# A minibinder at the loops of 8-oxo-dGTP diphosphatase

A cysteine, followed by a serine and a proline, sits in a loop of 8-oxo-dGTP diphosphatase from Verrucomicrobiaceae. This loop, a neighboring one and a helix bearing glutamates form the site for an 87-residue helical minibinder. Nothing here is measured: all structures and effects are predicted.

Target sequence: MGVVLDVVCALITREESVLLCQRADGDHLAGWWEFPGGKVEEGESAADAVRREIEEELACLIEIMEKPVLPSVEHDYPDRSLRLQGFRSRLADCSPEPCALEHAAIDWVPFGDVEEVALAEADRKLWNAARGVIEGGTPVRDGEEG

Starting binder sequence: SRPEKDEAFAAELNHIINYMYHRFPKYKHQLKELFLIAVKMLRDLENFQDHRQELLDAIRKQLKEGENSPEHAEALENLIKIVEAHQ

Here is the predicted structure of the unmutated complex.
């Protein structure tokens, strides 16, 4: 029924790689890869939603890089429309390493190799729209905690 | 400083829970609950003691209500001791 679903995800980068997560068994997209994220809850900002989802799915903490703002993408499913907003992120210096709490696997994929990954369609649209920003920007630096 | 000591403890706690998660895959749903609290402790140092108590309560609930192998129960009991020893 034409419901628009606002979903946020994190493009977490480290050393010219991005963290991708493999969807678990139990749905049509099992085995496909995605950027981690989820729905924005009532009373929650988009940035807080992505931080919460990353904590819940990966047990780690991210710092969102507010600029430049990544483009959002829309994707239509038969029963709903999805608006997917990506947040360029890095692991906070104090963060534990990501752990796959909900996904079948996680992997740090070099930017040049993302084309070889079986990304879900919405995530592929997002990567294609955002990769110029992601690859051309200055990602995280070690030692900014201080 | 107190916040730096609490941050270091929360980071170590997250490392321990990560280790447990990989060692005890049968109990991943229960360990995920503990992960959420431990990451919150690290994220929200201003309310560290509230989150610490929440963690202790969650571990104790899992020990009392969960069906745990002896090894997993021992790990949870050791985690309680570690959390209680901080401050």
């Amino acid at each position: 029924m034409g419901v628009v679903l606002d979903v946020v995800c994190a493009l977490i980068t480290r050393e010219e790689s991005v963290l991708l997560c493999q969807r678990a068994d139990g749905d049509h997209l099992a085995g496909w890869w995605e950027f981690p994220g989820g729905k924005v809850e009532e009373g929650e900002s988009a940035a807080d939603a992505v931080r919460r989802e990353i904590e819940e799915e990966l047990a780690c903490l991210i710092e969102i890089m507010e600029k430049p703002v990544l483009p959002s993408v829309e994707h239509d499913y038969p029963d709903r429309s999805l608006r997917l907003q990506g947040f360029r992120s890095r692991l906070a210096d104090c963060s534990p390493e990501p752990c796959a709490l909900e996904h079948a696997a996680i992997d740090w994929v070099p930017f040049g190799d993302v084309e070889e990954v079986a990304l879900a369609e919405a995530d592929r649209k997002l990567w294609n729209a955002a990769r110029g920003v992601i690859e051309g920007g200055t990602p995280v630096r070690d030692g900014e905690e201080g | 400083s107190r916040p730096e000591k609490d941050e270091a403890f929360a980071a170590e706690l997250n490392h321990i829970i990560n280790y447990m998660y990989h060692r005890f895959p049968k109990y991943k749903h229960q360990l995920k609950e503990l992960f959420l609290i431990a990451v919150k402790m690290l994220r929200d140092l201003e309310n560290f003691q509230d989150h610490r108590q929440e963690l202790l309560d969650a571990i104790r609930k899992q020990l009392k209500e969960g069906e745990n192998s002896p090894e997993h129960a021992e790990a949870l009991e050791n985690l309680i001791k570690i959390v209680e020893a901080h401050q």

On binder helix 1, Glu7 rests against target Cys94, Asn14 against Pro96, and Tyr21 against Cys99 and Leu101. On binder helix 2, Phe35, Val39 and Leu42 cover a largely nonpolar surface that includes target Ala59 and Leu61. Binder Lys32 and Arg43 form salt bridges with target Glu102 and Glu55, respectively.

Each trial mutates the incumbent, the best design so far. Among the residues discussed, those numbered below 50 belong to the binder and the rest to the target.

## Helices 1 and 2 along the target loops

Trial 1 changes His15 to Gln, which is predicted to stabilize the complex greatly. Neither side chain makes a lasting contact with the target from this position on helix 1, so the contacts leave the gain unexplained. Gln15 is carried forward in the new incumbent.

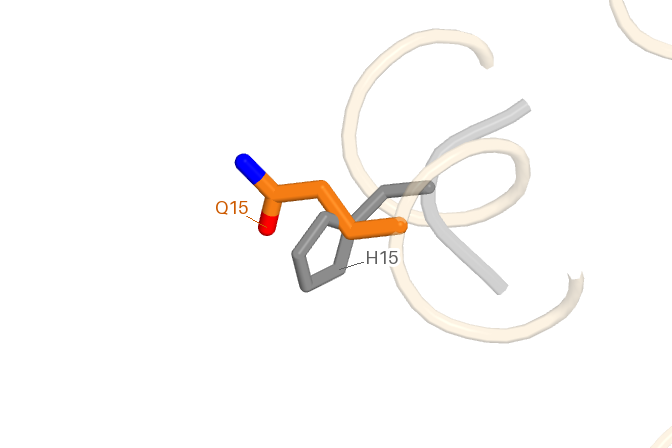
His15 to Gln, with no target residue near enough to draw; close-ups show old side chains in gray, new ones in orange and target residues in blue. The close-ups each come from a single predicted structure, whose polar contacts are dashed; the text goes by what most predictions agree on, which may be fewer bonds.

Trial 2 combines Asn18 to Gly, His29 to Gly and Leu42 to Tyr, and predicted affinity drops sharply. Position 18 trades a faint contact with target Cys99 for one with Pro96, while position 29 stays clear of the target. Tyr42 keeps the leucine's contacts with Leu61 and Cys94 but loses Pro96.

The binder also moves. Gln15 gains hydrogen bonds to the target backbone and Tyr21 reaches Ala59, but Phe35 leaves Cys99 and Leu101, and Val39 leaves Ala59. Glycine tends to weaken helices, though this trial cannot apportion blame. The incumbent stays.

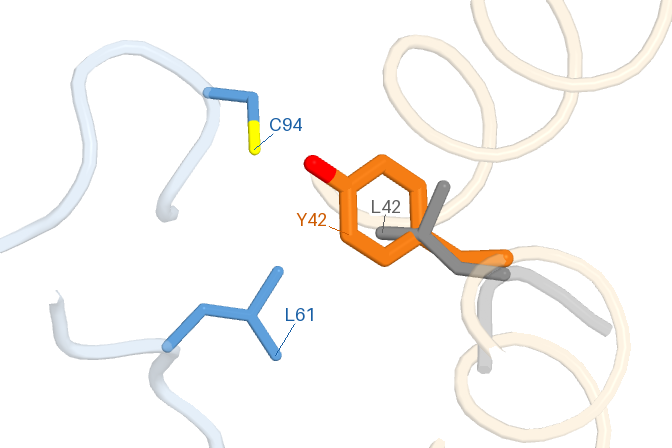
Leu42 to Tyr beside target Leu61 and Cys94, with the old binder laid onto the new pose.

Trial 3 tests Asn18 to Asp, Tyr21 to Asn and Val39 to Ile; the computed verdict is strongly detrimental. The variant cannot be placed reliably on the target, so its contacts are unknown. It gives up the ring that lay against Cys99 and Leu101, enlarges the side chain facing Glu55, Ala59 and Leu61, and adds negative charge near an acidic site. Any of these could matter, and none is kept.

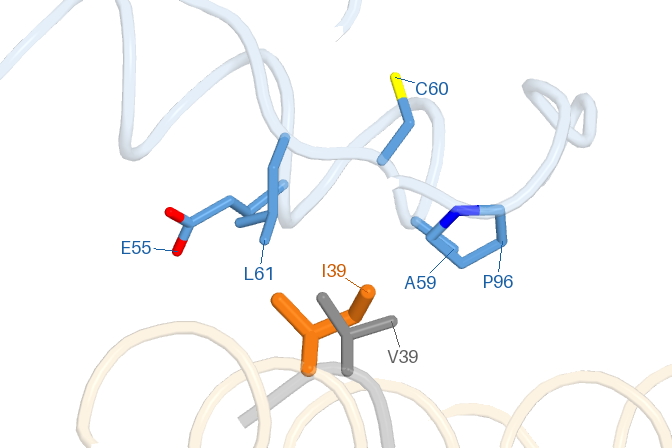
Val39 to Ile among target Glu55, Ala59, Cys60, Leu61 and Pro96.

Trial 4 makes Leu42 to Tyr alone, which markedly destabilizes the modelled complex. Much of trial 2 recurs: position 42 loses target Pro96, the binder shifts, Phe35 leaves Cys99 and Leu101, and Val39 leaves Ala59. Binder Ala11 now meets Cys94, and Gln15 bonds to the backbone of Cys94 and Ser95, without making up the difference. In this incumbent, the larger ring appears to fit only by disturbing the rest of helix 2. Leu42 stays.

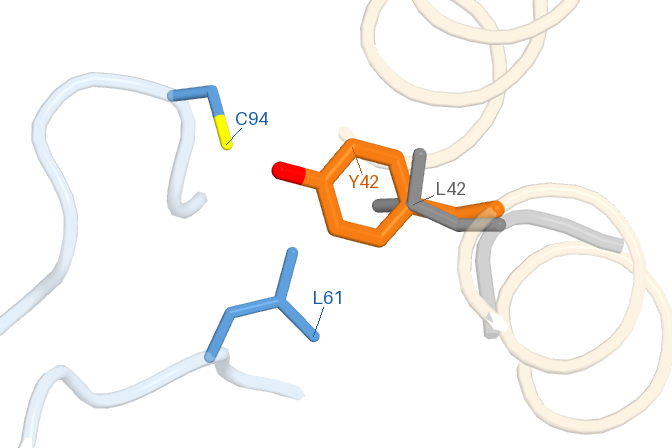
Leu42 to Tyr as a single mutation, near target Leu61 and Cys94, with the old binder superposed on the new pose.

## The charged positions

Trial 5 introduces Asn18 to Val, Lys40 to Leu and Arg43 to Met, and expected affinity goes down steeply. No trustworthy binding arrangement emerges. In the incumbent, Lys40 grazes target Glu55, while Arg43 forms a salt bridge with it and also lies against Leu61. Removing both positive charges beside that carboxylate is a plausible cause, although Val18 may contribute. The variant is set aside.

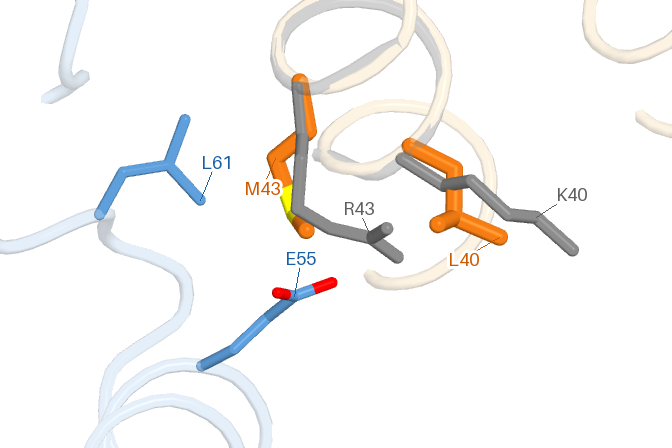
Arg43 to Met and Lys40 to Leu near target Glu55 and Leu61, with the variant laid onto the earlier design's pose.

Trial 6 brings Glu7 to Asp, Asn14 to Glu and Lys32 to Glu, a set computed to be highly detrimental. Again the binder's placement is too uncertain to read. The original residues touch target Cys94, Pro96 and Leu101, respectively, and Lys32 also pairs with Glu102. Reversing that lysine's charge and adding another acid at position 14 probably suits this glutamate-rich site poorly. The incumbent is unchanged.

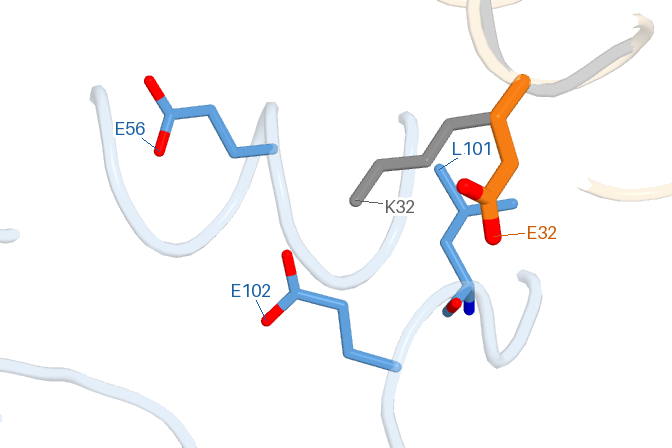
Lys32 to Glu near target Glu56, Leu101 and Glu102, with the variant placed in the earlier design's pose.

## The nonpolar surface from Leu61 to Leu101

Trial 7 changes Tyr21 to Leu, with a large predicted destabilization of the complex. Tyrosine spans target Cys99 and Leu101, whereas the shorter leucine reaches only Cys99. The binder settles differently, and Phe35 loses both of those residues. Asn18 gains contact with Pro96 and a hydrogen bond to the backbone of Glu97. With the incumbent's other side chains in place, this exchange seems a poor one, and Tyr21 is retained.

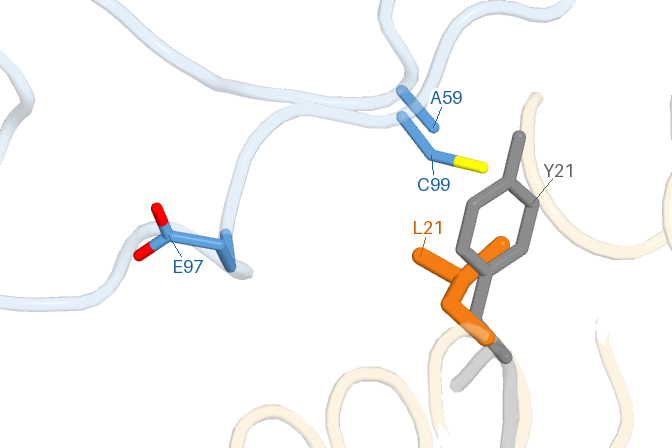
Tyr21 to Leu near target Ala59, Glu97 and Cys99, with the old binder overlaid on the new pose.

Trial 8 combines Glu7 to Tyr, Asn14 to Leu and Val39 to Phe, and predicted affinity holds about steady. Tyr7 only brushes target Cys94, Leu14 preserves the contact with Pro96, and Phe39 adds Cys60 to the valine's partners. Gln15 and Asn18 engage Pro96, and Asn18 bonds to the Glu97 backbone, but Leu42 loses Pro96 and Arg43 loses Leu61. Gains and losses may simply cancel. The incumbent stays.

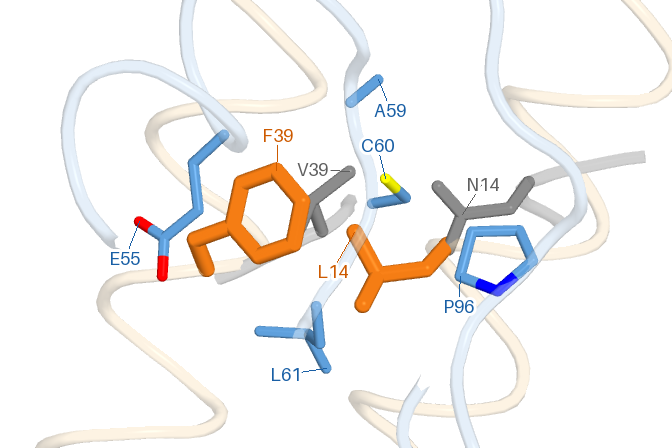
Val39 to Phe and Asn14 to Leu, with target Glu55, Ala59, Cys60, Leu61 and Pro96.

Trial 9 tests Asn14 to Leu, Leu36 to Phe and Arg43 to Phe; the modelled effect is severely detrimental. The binder repositions, and Leu14 reaches target Leu61 as well as Pro96. Position 36 keeps Glu56 but exchanges Leu101 for Glu55. Phe43 touches Leu61 and cannot form the arginine's salt bridge.

Gln15 and Asn18 engage the Pro96 loop, while Phe35 parts from Cys99 and Leu101, and Val39 from Ala59. Leaving Glu55 beside an aromatic ring, without its positive partner, is one likely cost. The set is dropped.

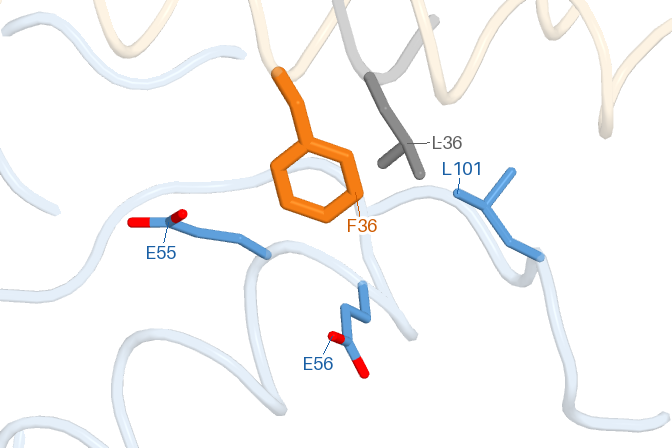
Leu36 to Phe beside target Glu55, Glu56 and Leu101.

Trial 10 makes Asn14 to Leu, Tyr21 to Leu and Arg23 to Lys, which together stabilize the predicted complex. Leu14 extends the asparagine's contact with target Pro96 to include Leu61, a good chemical match for a nonpolar side chain. Leu21 holds Leu101 and releases Cys99. Position 23 has no persistent target contact before or after.

As the binder shifts, Gln15 bonds to the Cys94 backbone, and both Gln15 and Asn18 meet Pro96. Phe35 again loses Cys99 and Leu101, and Val39 loses Glu55. Tyr21 to Leu is costly alone, so its effect apparently depends on its company, perhaps on Leu14 supporting the new arrangement. All three mutations enter the incumbent.

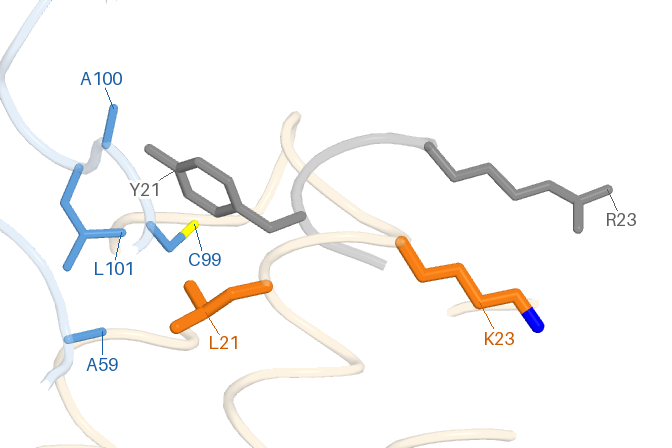
Tyr21 to Leu and Arg23 to Lys, with target Ala59, Cys99, Ala100 and Leu101.

## Around Glu55, Leu61 and the Cys94 loop

Trial 11 introduces Gln30 to Phe, Arg43 to Lys and Gln49 to Glu, and expected affinity is essentially unchanged. Position 30 on helix 2 and position 49 on helix 3 make no steady contact with the target in either form. Lys43 preserves the salt bridge to Glu55, suggesting that positive charge matters more here than the particular shape of arginine. The incumbent keeps its place.

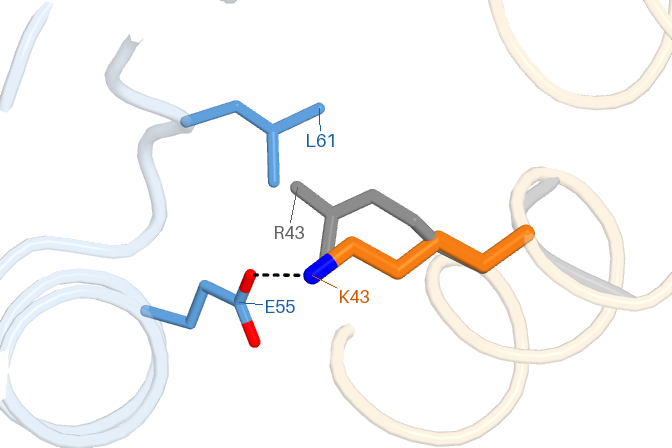
Arg43 to Lys near target Glu55 and Leu61.

Trial 12 brings Glu7 to Lys, Asn18 to Gly and Leu42 to Tyr, and the computed verdict is beneficial. Position 7 is out of contact before and after. Gly18 gives up the asparagine's hydrogen bond to the target Glu97 backbone and only skims Pro96, but binder His22 now bonds to that backbone instead. Tyr42 sits firmly against Leu61 and Cys94, which Leu42 only grazes in the incumbent. Phe35 gains Leu61, while Leu14 and Gln15 lose Pro96 and Leu21 loses Leu101.

Gly18 and Tyr42 also appear in the poor variant of trial 2. The shift in trial 10 may have opened room for tyrosine, and Lys7 may complement the site's negative charge from a distance, but neither effect is isolated. All three are carried forward.

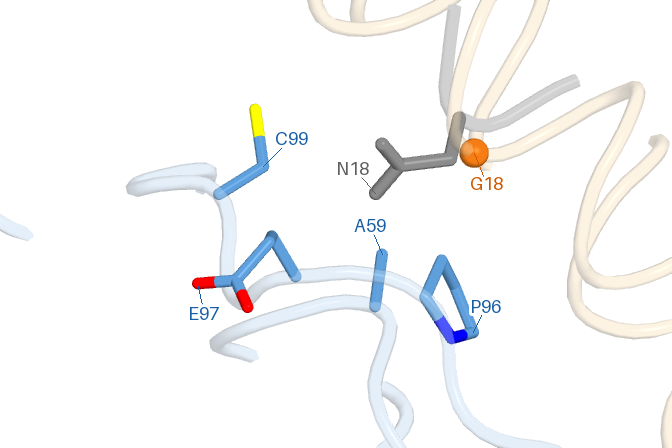
Asn18 to Gly near target Ala59, Pro96, Glu97 and Cys99.

Trial 13 changes Phe35 to Tyr, and the complex is predicted to become far less stable. Phenylalanine lies against target Ala59, Leu61 and Pro96. Tyrosine keeps Ala59 and forms hydrogen bonds to the backbone of Ala59 and Cys60, but loses Leu61 and Pro96. Accommodating the hydroxyl seems to draw the ring off its nonpolar partners, at a cost the new bonds do not repay. Phe35 stays.

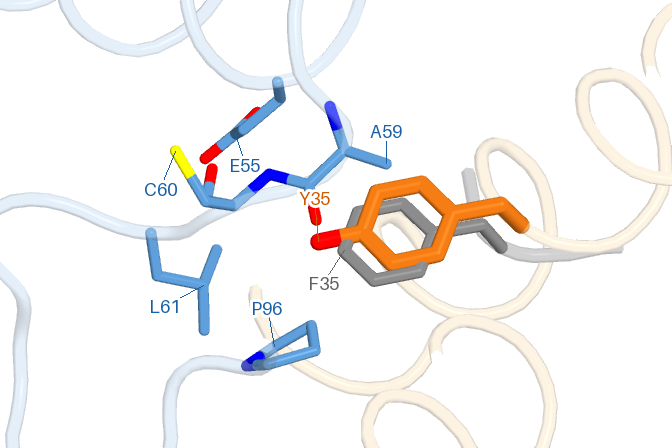
Phe35 to Tyr among target Glu55, Ala59, Cys60, Leu61 and Pro96.

Trial 14 combines Leu36 to Phe, Tyr42 to His and Arg43 to Glu, and modelled affinity goes down. Phe36 contacts target Glu55 and Glu56 as leucine does. The smaller, more polar His42 retains Cys94 but loses Leu61, which Phe35 loses too. Glu43 makes no lasting contact, removing both the salt bridge to Glu55 and the arginine's closeness to the like-charged target Arg51. The lost pairing and thinner cover over Leu61 could each contribute. None of the mutations is adopted.

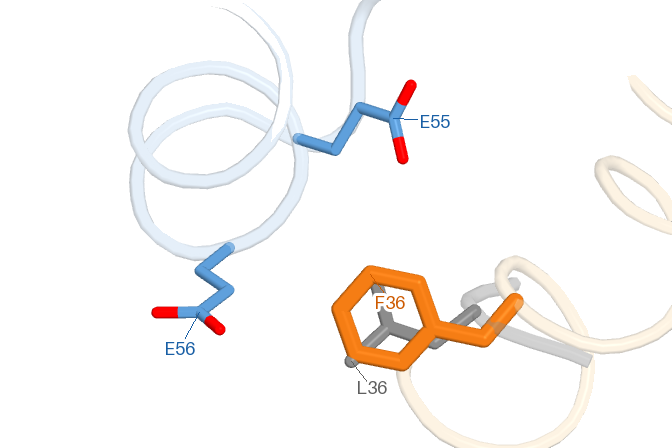
Leu36 to Phe against target Glu55 and Glu56.

Trial 15 tests Val39 to Arg, which is computed to be strongly detrimental. Valine lightly touches target Glu55 and Leu61. Arginine presses against both and adds a salt bridge to Glu55, yet binder Leu14 loses its contact with Leu61. Since phenylalanine is tolerated within trial 8, the trouble may be less a matter of bulk than of charge beside a nonpolar patch. Val39 is kept.

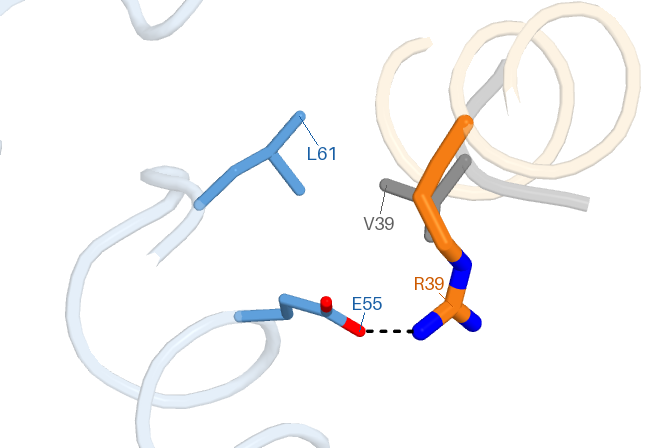
Val39 to Arg next to target Glu55 and Leu61.

Trial 16 makes Ala11 to Tyr, Leu14 to Ile and His29 to Lys, greatly destabilizing the predicted complex. Where alanine brushes target Cys94, Tyr11 lies against it and bonds to its backbone. Ile14 keeps Leu61 and adds Pro96, while Lys29 loses the histidine's faint touch on Leu101.

Binder Lys28 gains a hydrogen bond to the Ala100 backbone, but Gln15 loses its bond to Ser95, and Phe35 exchanges Leu61 and Pro96 for Glu55. The added contacts apparently come at the expense of more valuable ones. The incumbent stays.

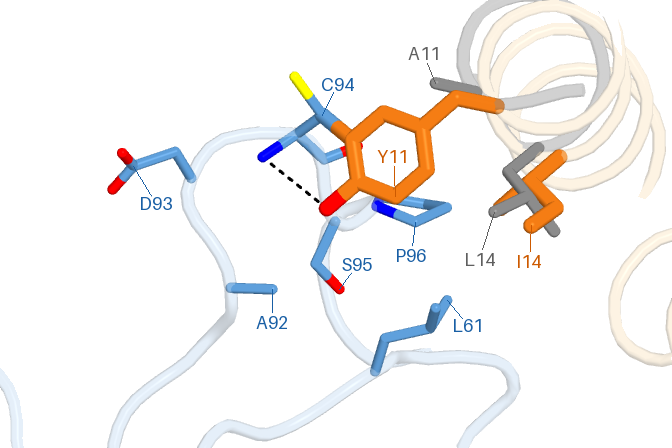
Leu14 to Ile and Ala11 to Tyr, with target Leu61 and the stretch from Ala92 to Pro96.

Trial 17 introduces Leu14 to Ala, Gln15 to Phe and His22 to Leu, and expected affinity falls a long way. Ala14 loses target Leu61 and just reaches Pro96. Phe15 rests on Pro96 but cannot reproduce the glutamine's hydrogen bonds to the backbone of Cys94 and Ser95. Leu22 keeps Cys99 and forfeits the bond to Glu97.

Ala11 gains Cys94 and Leu21 regains Leu101, while Phe35 trades Leu61 for Glu55. The lost backbone bonds and the lost cover over Leu61 are both plausible causes. The variant is not kept.

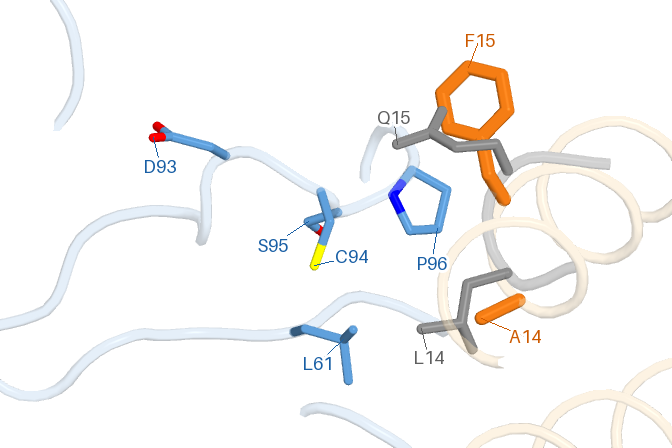
Gln15 to Phe and Leu14 to Ala near target Leu61, Asp93, Cys94, Ser95 and Pro96.

## The whole interface

The best design overall comes from trial 12. It carries Glu7 to Lys, Asn14 to Leu, His15 to Gln, Asn18 to Gly, Tyr21 to Leu, Arg23 to Lys and Leu42 to Tyr. It is predicted to bind far better than the starting design, and its interface is modelled with confidence.

Final binder sequence: SRPEKDKAFAAELLQIIGYMLHKFPKYKHQLKELFLIAVKMYRDLENFQDHRQELLDAIRKQLKEGENSPEHAEALENLIKIVEAHQ

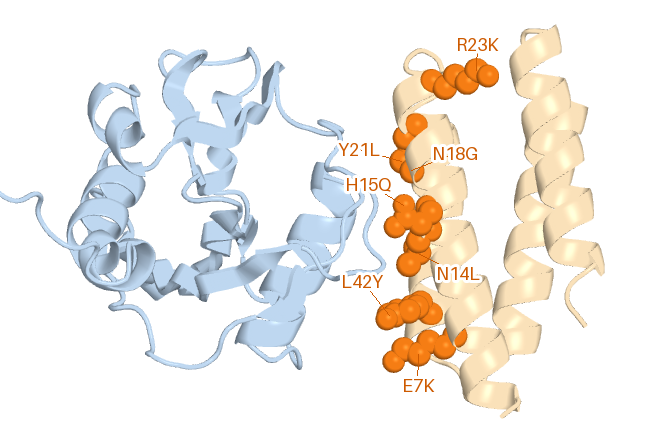
The final complex, with the target in pale blue, the binder in pale orange and side chains that differ from the start as orange spheres.

The predictions favor nonpolar cover over target Leu61, supplied by binder Leu14, Phe35 and Tyr42. Phe35 also reaches Ala59 and Pro96, and Tyr42 reaches Cys94. Every variant of this design loses some contact with Leu61 and fares worse. Along the target loop, the favored side chains can hydrogen bond to backbone: Gln15 to Cys94 and Ser95, and His22 to Glu97.

Around the target's glutamates, the predictions favor positive charge. Binder Lys32 pairs with Glu102 and bonds to the Glu56 backbone, and either arginine or lysine at position 43 pairs with Glu55. Leu36 lies against Glu55 and Glu56, and Lys28 joins Lys32 against Leu101.

They disfavor a hydroxyl on the ring at position 35 and arginine at position 39, even though both add polar bonds. Combinations that remove the positive charge at 32 or 43 also do badly. Leu21 and Tyr42 are each unfavorable when introduced alone into an earlier design, so the predictions support them only together with the mutations that accompany them here.